User: What surface does this nanobody cover on its target, a HicA family toxin from a Bacteroidota type II toxin-antitoxin system?

Target: MFKSRKITTFVVSNKNNMNRYKVKEVIKLLEEDGWVLMTTKGDHRQFKHPTKKGKVTVRGKPSETLDQFLLNSIWKQAGWR

Starting nanobody: QVQLQESGGGTVQPGGSLKLSCSAAPELIPGLRLMGWFRQAPGQEREFVAGIEWDDGSAYYADSVKGRFTISRDNAMNAVYLQMNSVKAEDTAVYYCAALVFYDDGDFQTEDRYWGQGTQVTVSS

Structure prediction before any mutation:
Amino acid sequence: MFKSRKITTFVVSNKNNMNRYKVKEVIKLLEEDGWVLMTTKGDHRQFKHPTKKGKVTVRGKPSETLDQFLLNSIWKQAGWR
Amino acid sequence: QVQLQESGGGTVQPGGSLKLSCSAAPELIPGLRLMGWFRQAPGQEREFVAGIEWDDGSAYYADSVKGRFTISRDNAMNAVYLQMNSVKAEDTAVYYCAALVFYDDGDFQTEDRYWGQGTQVTVSS
């Protein structure tokens, strides 16, 4: 199964389609790519990766839809673009 | 206190051009990650128009404006611009400046979004 690579490729190929992701769906994508939730304060979640530098912050309620502005930020933090 | 200040809205004929500006308060700059523009027409959801990464100037556009709108930044003026060319009736909306700012205390990084007050753009004959 090419889950991690397939998910990353799918996300990049669909950025121009203005894909709508919920917070919970982005969290699942991060976890599938190996990011681990380290800390939660309020509605902010901070992820780290065992082999990648940096951190990823995801804010919002799990059912909330993220706009392209926030998705682009998360993608850059995660190294998916 | 105003964190983002837009200007440049107004009425323009179809096919015309208009330039929007947005300046960011100095206190946002240390953590500023992204700036950009959203728009909202009456009865519609607010939609993304264009964004620019503050550190390297990489720009992103909604499909509906690609080739017609250009986003740019001026780091010296703490400002972002939206050059709107070949405007259409469907570009009529209130345009909102937006910024994404990260605050990091060394242990935990938070992320806040800021909005301007909005500036009306009306495309009419």

Advisor: It covers a helical stretch of the target from Q68 to Q77, nearby loop residues including K55, D67 and R81, and strands bearing H44, Q46, T57 and R59. The nanobody meets this surface with its CDR loops and framework. Numbering runs sequentially along each chain, with no antibody scheme. All structures and binding outcomes here are computed predictions, not assay results.

User: The first step is L34→D, in the binder's CDR1. In which direction does it push predicted binding?

Advisor: Upward, so this design becomes the incumbent, the one to beat. Leucine rests against the target's F69 and S73, while aspartate keeps F69 and hydrogen-bonds to N72. Binder E53 also reaches N72, and Y60 trades target R81 for F69, though D112 loses its salt bridge to target R59. A polar side chain may suit this polar edge of the helix.

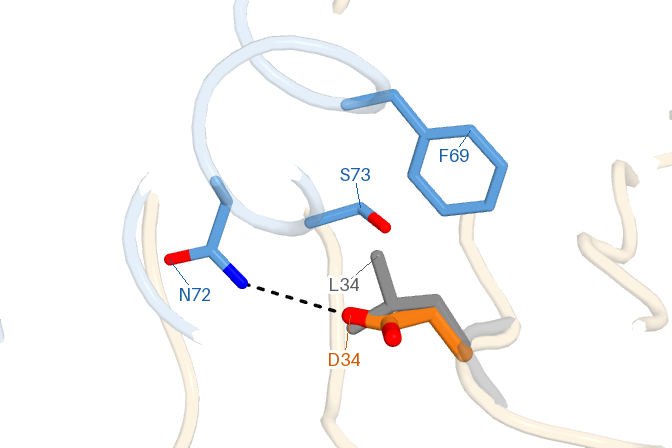
L34→D beside target F69, N72 and S73, with the old side chain gray, the new one orange and target residues blue. Throughout, dashed lines are the polar contacts of just the one model drawn; the text goes by what most predictions agree on, which may be fewer bonds.

User: Is D107→E, in CDR3, predicted to bind more strongly or more weakly than the incumbent?

Advisor: Neither, so D107 stays. The aspartate's backbone hydrogen-bonds to target Q46, whereas glutamate only grazes Q46 and K55. That bond seems to matter little.

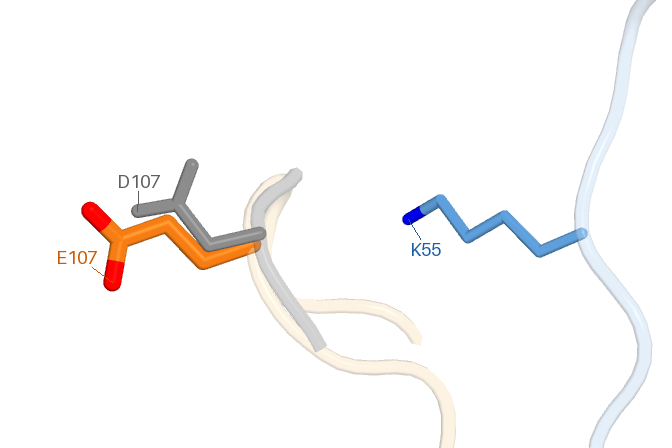
D107→E with target K55.

User: How do E53→Y in CDR2 and T110→S in CDR3 together change affinity?

Advisor: They are predicted to raise it, and both carry forward. Glutamate 53 forms salt bridges with target K76 and R81. Tyrosine gives these up but lies against N72, K76 and R81, hydrogen-bonding to N72's side chain and backbone. Serine 110 has less contact with target H44 than threonine does, and binder D34 and D107 lose their bonds to N72 and Q46. A ring may fit well along the long lysine and arginine side chains, but this step cannot separate the swaps.

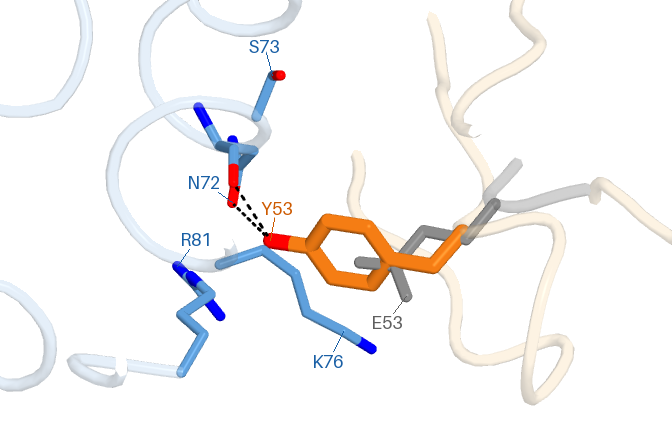
E53→Y with target N72, S73, K76 and R81.

User: Evaluate the effect of F102→D, in CDR3.

Advisor: Predicted affinity decreases, and the swap is dropped. Phenylalanine lies against target Q77, while aspartate touches K55 instead. Despite new contacts elsewhere, binder D104 loses its salt bridge to K55, and Q109 loses contacts with Q46 and K55. The ring may both cover Q77 and help position the loop.

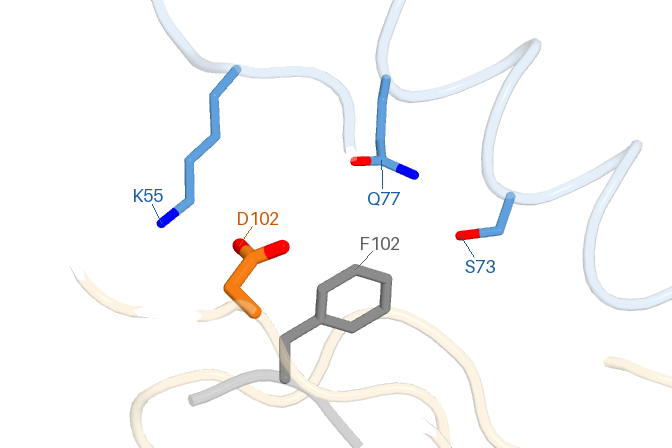
F102→D with target K55, S73 and Q77.

User: What is the expected outcome of S110→H?

Advisor: Likely comparable to the incumbent, which keeps serine. Both side chains merely brush target H44, so the added ring appears to find nothing useful.

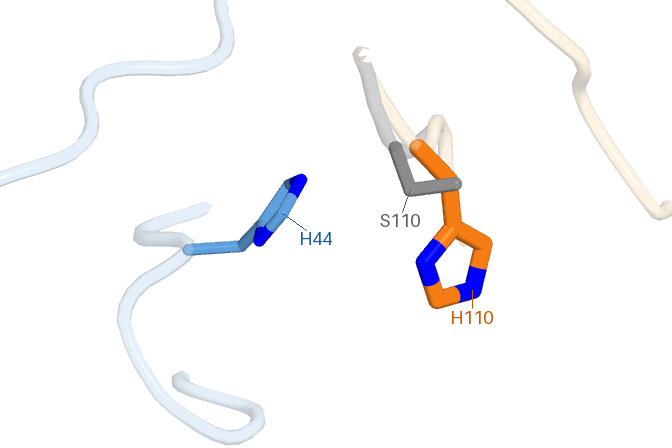
S110→H with target H44.

User: Where does Y53→F land relative to the incumbent?

Advisor: On par in the predictions, and tyrosine stays. Phenylalanine loses the hydrogen bonds to target N72 but still lies against N72, K76 and R81. The hydroxyl therefore looks dispensable.

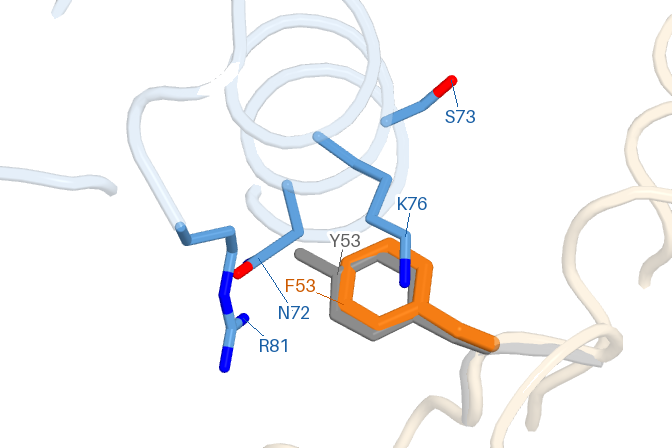
Y53→F with target N72, S73, K76 and R81.

User: Which way does R33→T, in CDR1, push binding?

Advisor: Sharply downward in the model, so R33 stays. Arginine only skims target Q77, and threonine only skims S73, which hardly explains so large a drop. Elsewhere, binder D56 loses its salt bridge to K76 and Q109 leaves K55, while S58 gains a bond to R81. R33 may support the neighboring loops indirectly.

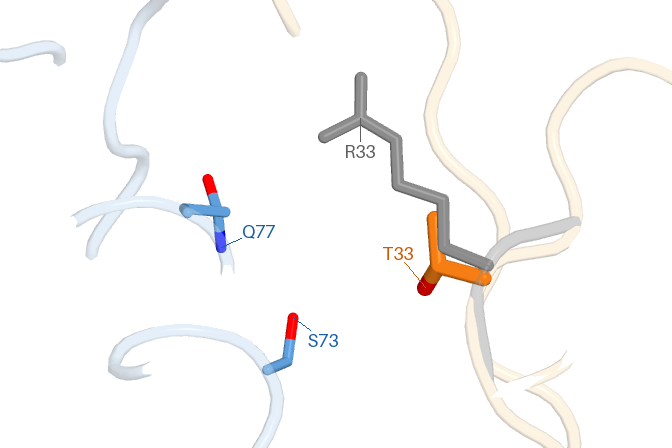
R33→T with target S73 and Q77.

User: Does R113→N, in CDR3, make a stronger binder or a weaker one?

Advisor: A much weaker one is predicted, and it is set aside. Arginine pairs with target D67 and lies against F69 and L70. Short, neutral asparagine loses all of this and hydrogen-bonds to R59 instead. Binder E111 gains a salt bridge to R59, while Y53 loses a bond to N72. The site seems to want both reach and positive charge.

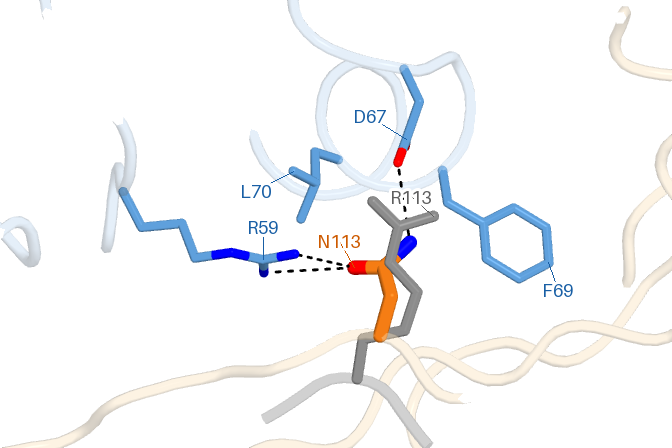
R113→N with target R59, D67, F69 and L70.

User: How does Y53→Q change affinity?

Advisor: It probably lowers it, by prediction, so tyrosine remains. Glutamine touches only target K76, giving up N72 and R81, and binder Q109 slips off K55. Since phenylalanine is tolerated, the broad aromatic face is probably what counts here.

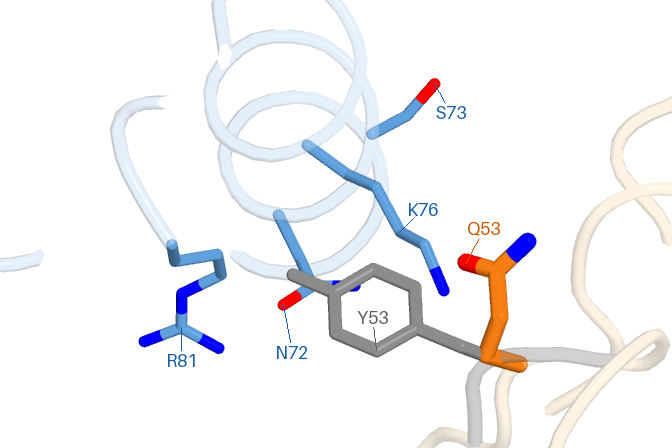
Y53→Q with target N72, S73, K76 and R81.

User: Evaluate A99→F, in CDR3.

Advisor: It has no discernible effect on predicted affinity, and alanine stays. Either residue makes only glancing contact with target F69. Binder D34 gains a hydrogen bond to S73 while Y60 leaves F69, so the extra bulk brings no evident net gain.

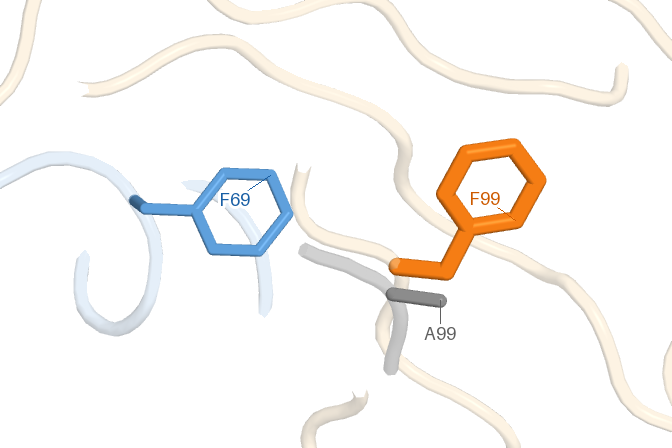
A99→F with target F69.

User: What is expected of S110→A?

Advisor: Binding is likely comparable, and the incumbent stands. Alanine, like serine, sits at the fringe of target H44. With histidine also tolerated, this position appears to contribute little, which hints that tyrosine 53 drives the earlier paired gain.

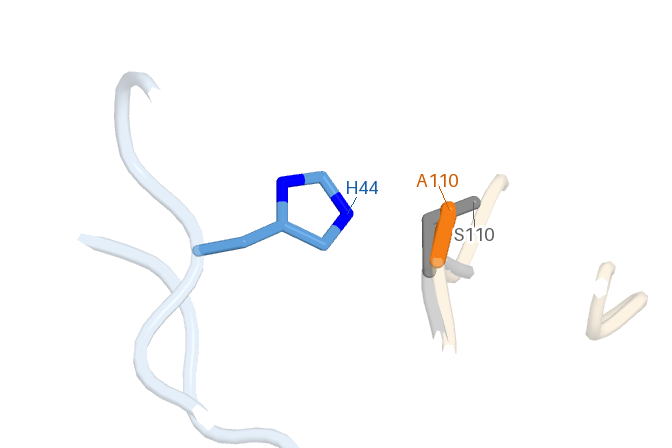
S110→A with target H44.

User: Where does E111→Y, in CDR3, land?

Advisor: Above the incumbent in predicted binding, and it takes over. Both residues hydrogen-bond through their backbone to target H44 and R59. Glutamate's side chain rests only on R59, whereas tyrosine also covers T57 and L70. A bulkier, non-acidic side chain may suit this spot between strand and helix.

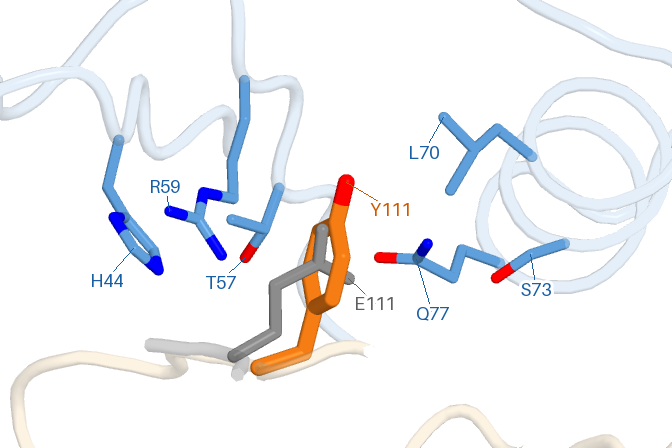
E111→Y with target H44, T57, R59, L70, S73 and Q77.

User: In which direction do F108→Q and R113→K, both in CDR3, push binding?

Advisor: Far downward, as computed, and neither is kept. Phenylalanine spans target T39, K41, H44 and Q46, while glutamine only bonds to T39 and touches K41. Lysine preserves arginine's contacts with D67 and F69 but misses L70. Binder Q109 also loses bonds to T57 and Q77, and Y53 loses one to R81. Reduced coverage at either site could be responsible.

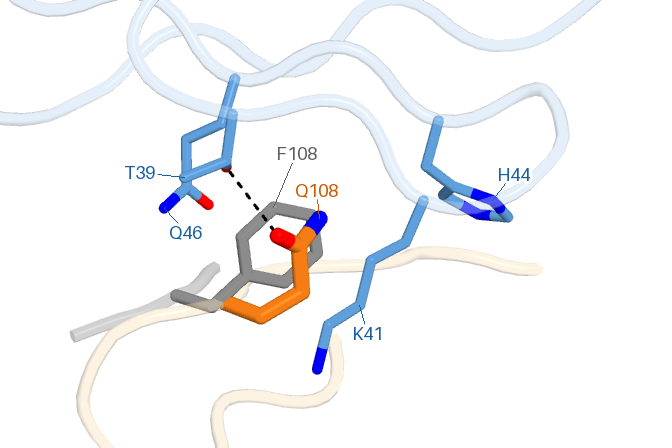
F108→Q with target T39, K41, H44 and Q46.

User: Is the F102→L variant stronger or weaker than the incumbent?

Advisor: Much weaker in the predictions, so phenylalanine stays. Leucine loses target Q77 and finds no lasting contact. Binder Y53 loses its bond to R81, and new backbone bonds from G106 to K55 and D107 to Q46 do not compensate. With aspartate also falling short, the position seems to need the ring's size and shape, beyond hydrophobicity alone.

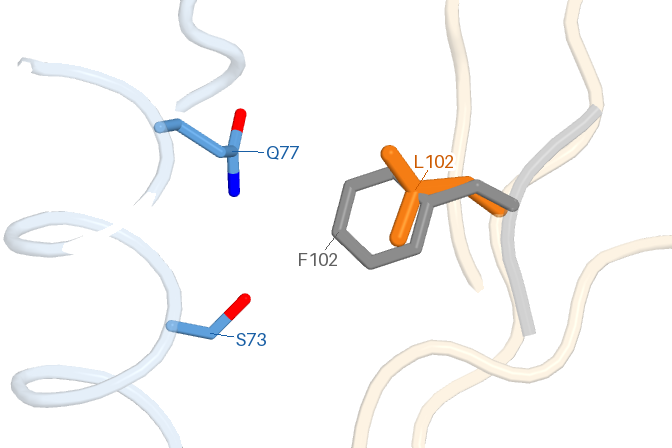
F102→L with target S73 and Q77.

User: How does Y111→R change affinity?

Advisor: The model suggests no real change, and tyrosine is retained. Arginine keeps the backbone bonds to target H44 and R59 but loses T57 and L70 and puts a positive charge beside R59. Binder Q109 also loses its bond to Q77. The contacts do not explain this tolerance, but it suggests that tyrosine's advantage over glutamate is not specific to its ring.

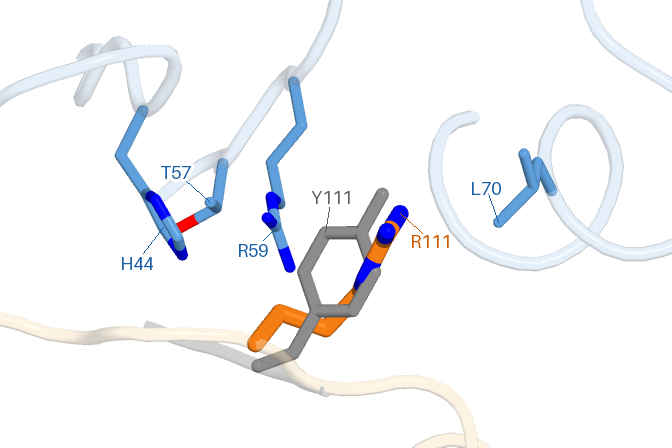
Y111→R with target H44, T57, R59 and L70.

User: Evaluate D34→F in CDR1 together with Q109→R in CDR3.

Advisor: Predicted affinity falls steeply, and both are discarded. Phenylalanine 34 adds target S73 and K76 to the F69 contact, while binder D55 loses its salt bridge to K76 and Y53 stops resting on R81. Arginine 109 keeps the backbone bonds to Q46 and T57 and adds a bond to K55's backbone, but lacks glutamine's side-chain bonds to T57 and Q77. Crowding near K76 or positive charge near K55 could be the cause; neither swap is isolated.

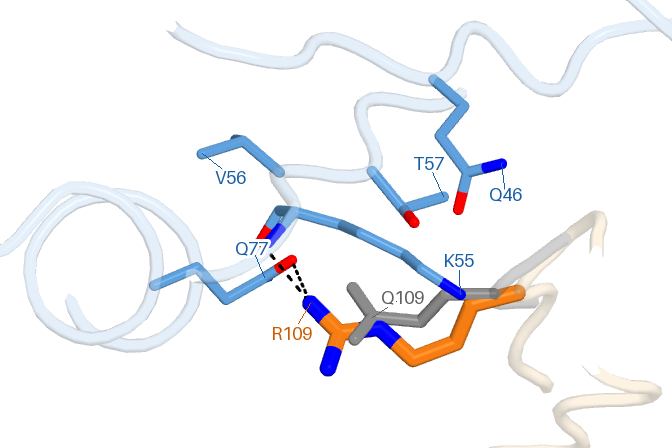
Q109→R with target Q46, K55, V56, T57 and Q77.

User: What is the expected outcome of Y111→W?

Advisor: Likely on a level with the incumbent, which keeps tyrosine. Tryptophan covers the same target residues, T57, R59 and L70, and exchanges the backbone bond to H44 for a bond to T57's backbone. A larger ring apparently fits without adding much.

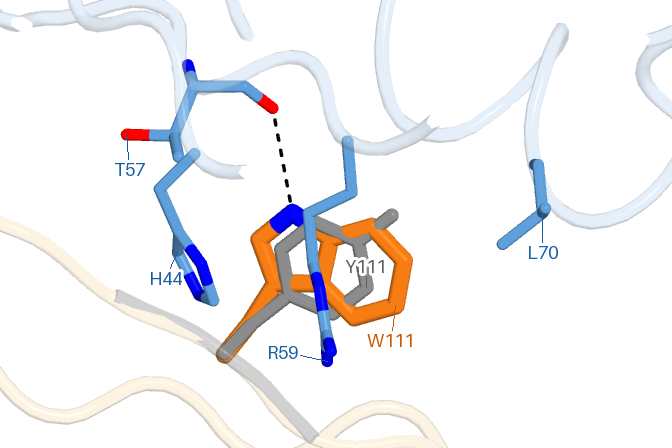
Y111→W with target H44, T57, R59 and L70.

User: Which design comes out best overall?

Advisor: The one carrying L34→D, E53→Y, T110→S and E111→Y. It is predicted to bind far better than the start, with a confidently modelled interface.

Final nanobody: QVQLQESGGGTVQPGGSLKLSCSAAPELIPGLRDMGWFRQAPGQEREFVAGIYWDDGSAYYADSVKGRFTISRDNAMNAVYLQMNSVKAEDTAVYYCAALVFYDDGDFQSYDRYWGQGTQVTVSS

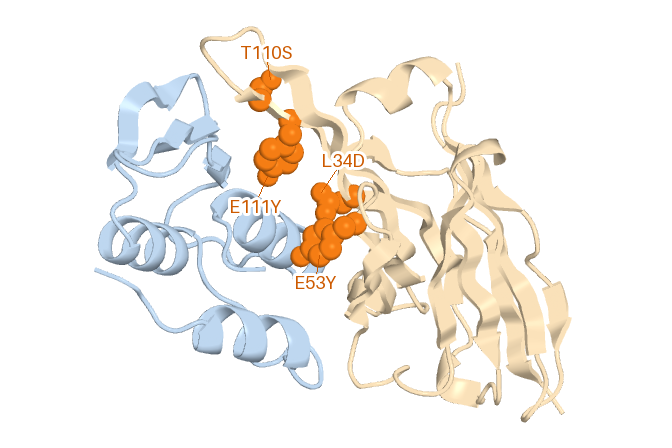
The whole final complex, with the target pale blue, the binder pale orange and side chains that differ from the start as orange spheres.

User: What does this target want from a binder?

Advisor: The predictions favor aromatic rings against its polar side chains: tyrosine or phenylalanine at binder position 53, over target N72, K76 and R81, and phenylalanine at 102, against Q77. They favor aspartate over leucine at 34, and a large non-acidic residue at 111, where tyrosine, tryptophan and arginine do equally well. They also favor keeping R113, which joins target D67, F69 and L70, and R33, despite its scant direct contact.

Binder F108 and Q109 hold the target's strands and look worth keeping, though each is changed only in a pair. Binder F38, F48, Y60, A98 and L100 surround target F69, while D55, D56, D104 and D112 pair with K76, K55 and R59; none of these is varied. The swaps at 99, 107 and 110 make little predicted difference. The changes to avoid are removing the rings at 53 or 102, shortening the arginines at 33 or 113, and the pairs F108→Q with R113→K and D34→F with Q109→R.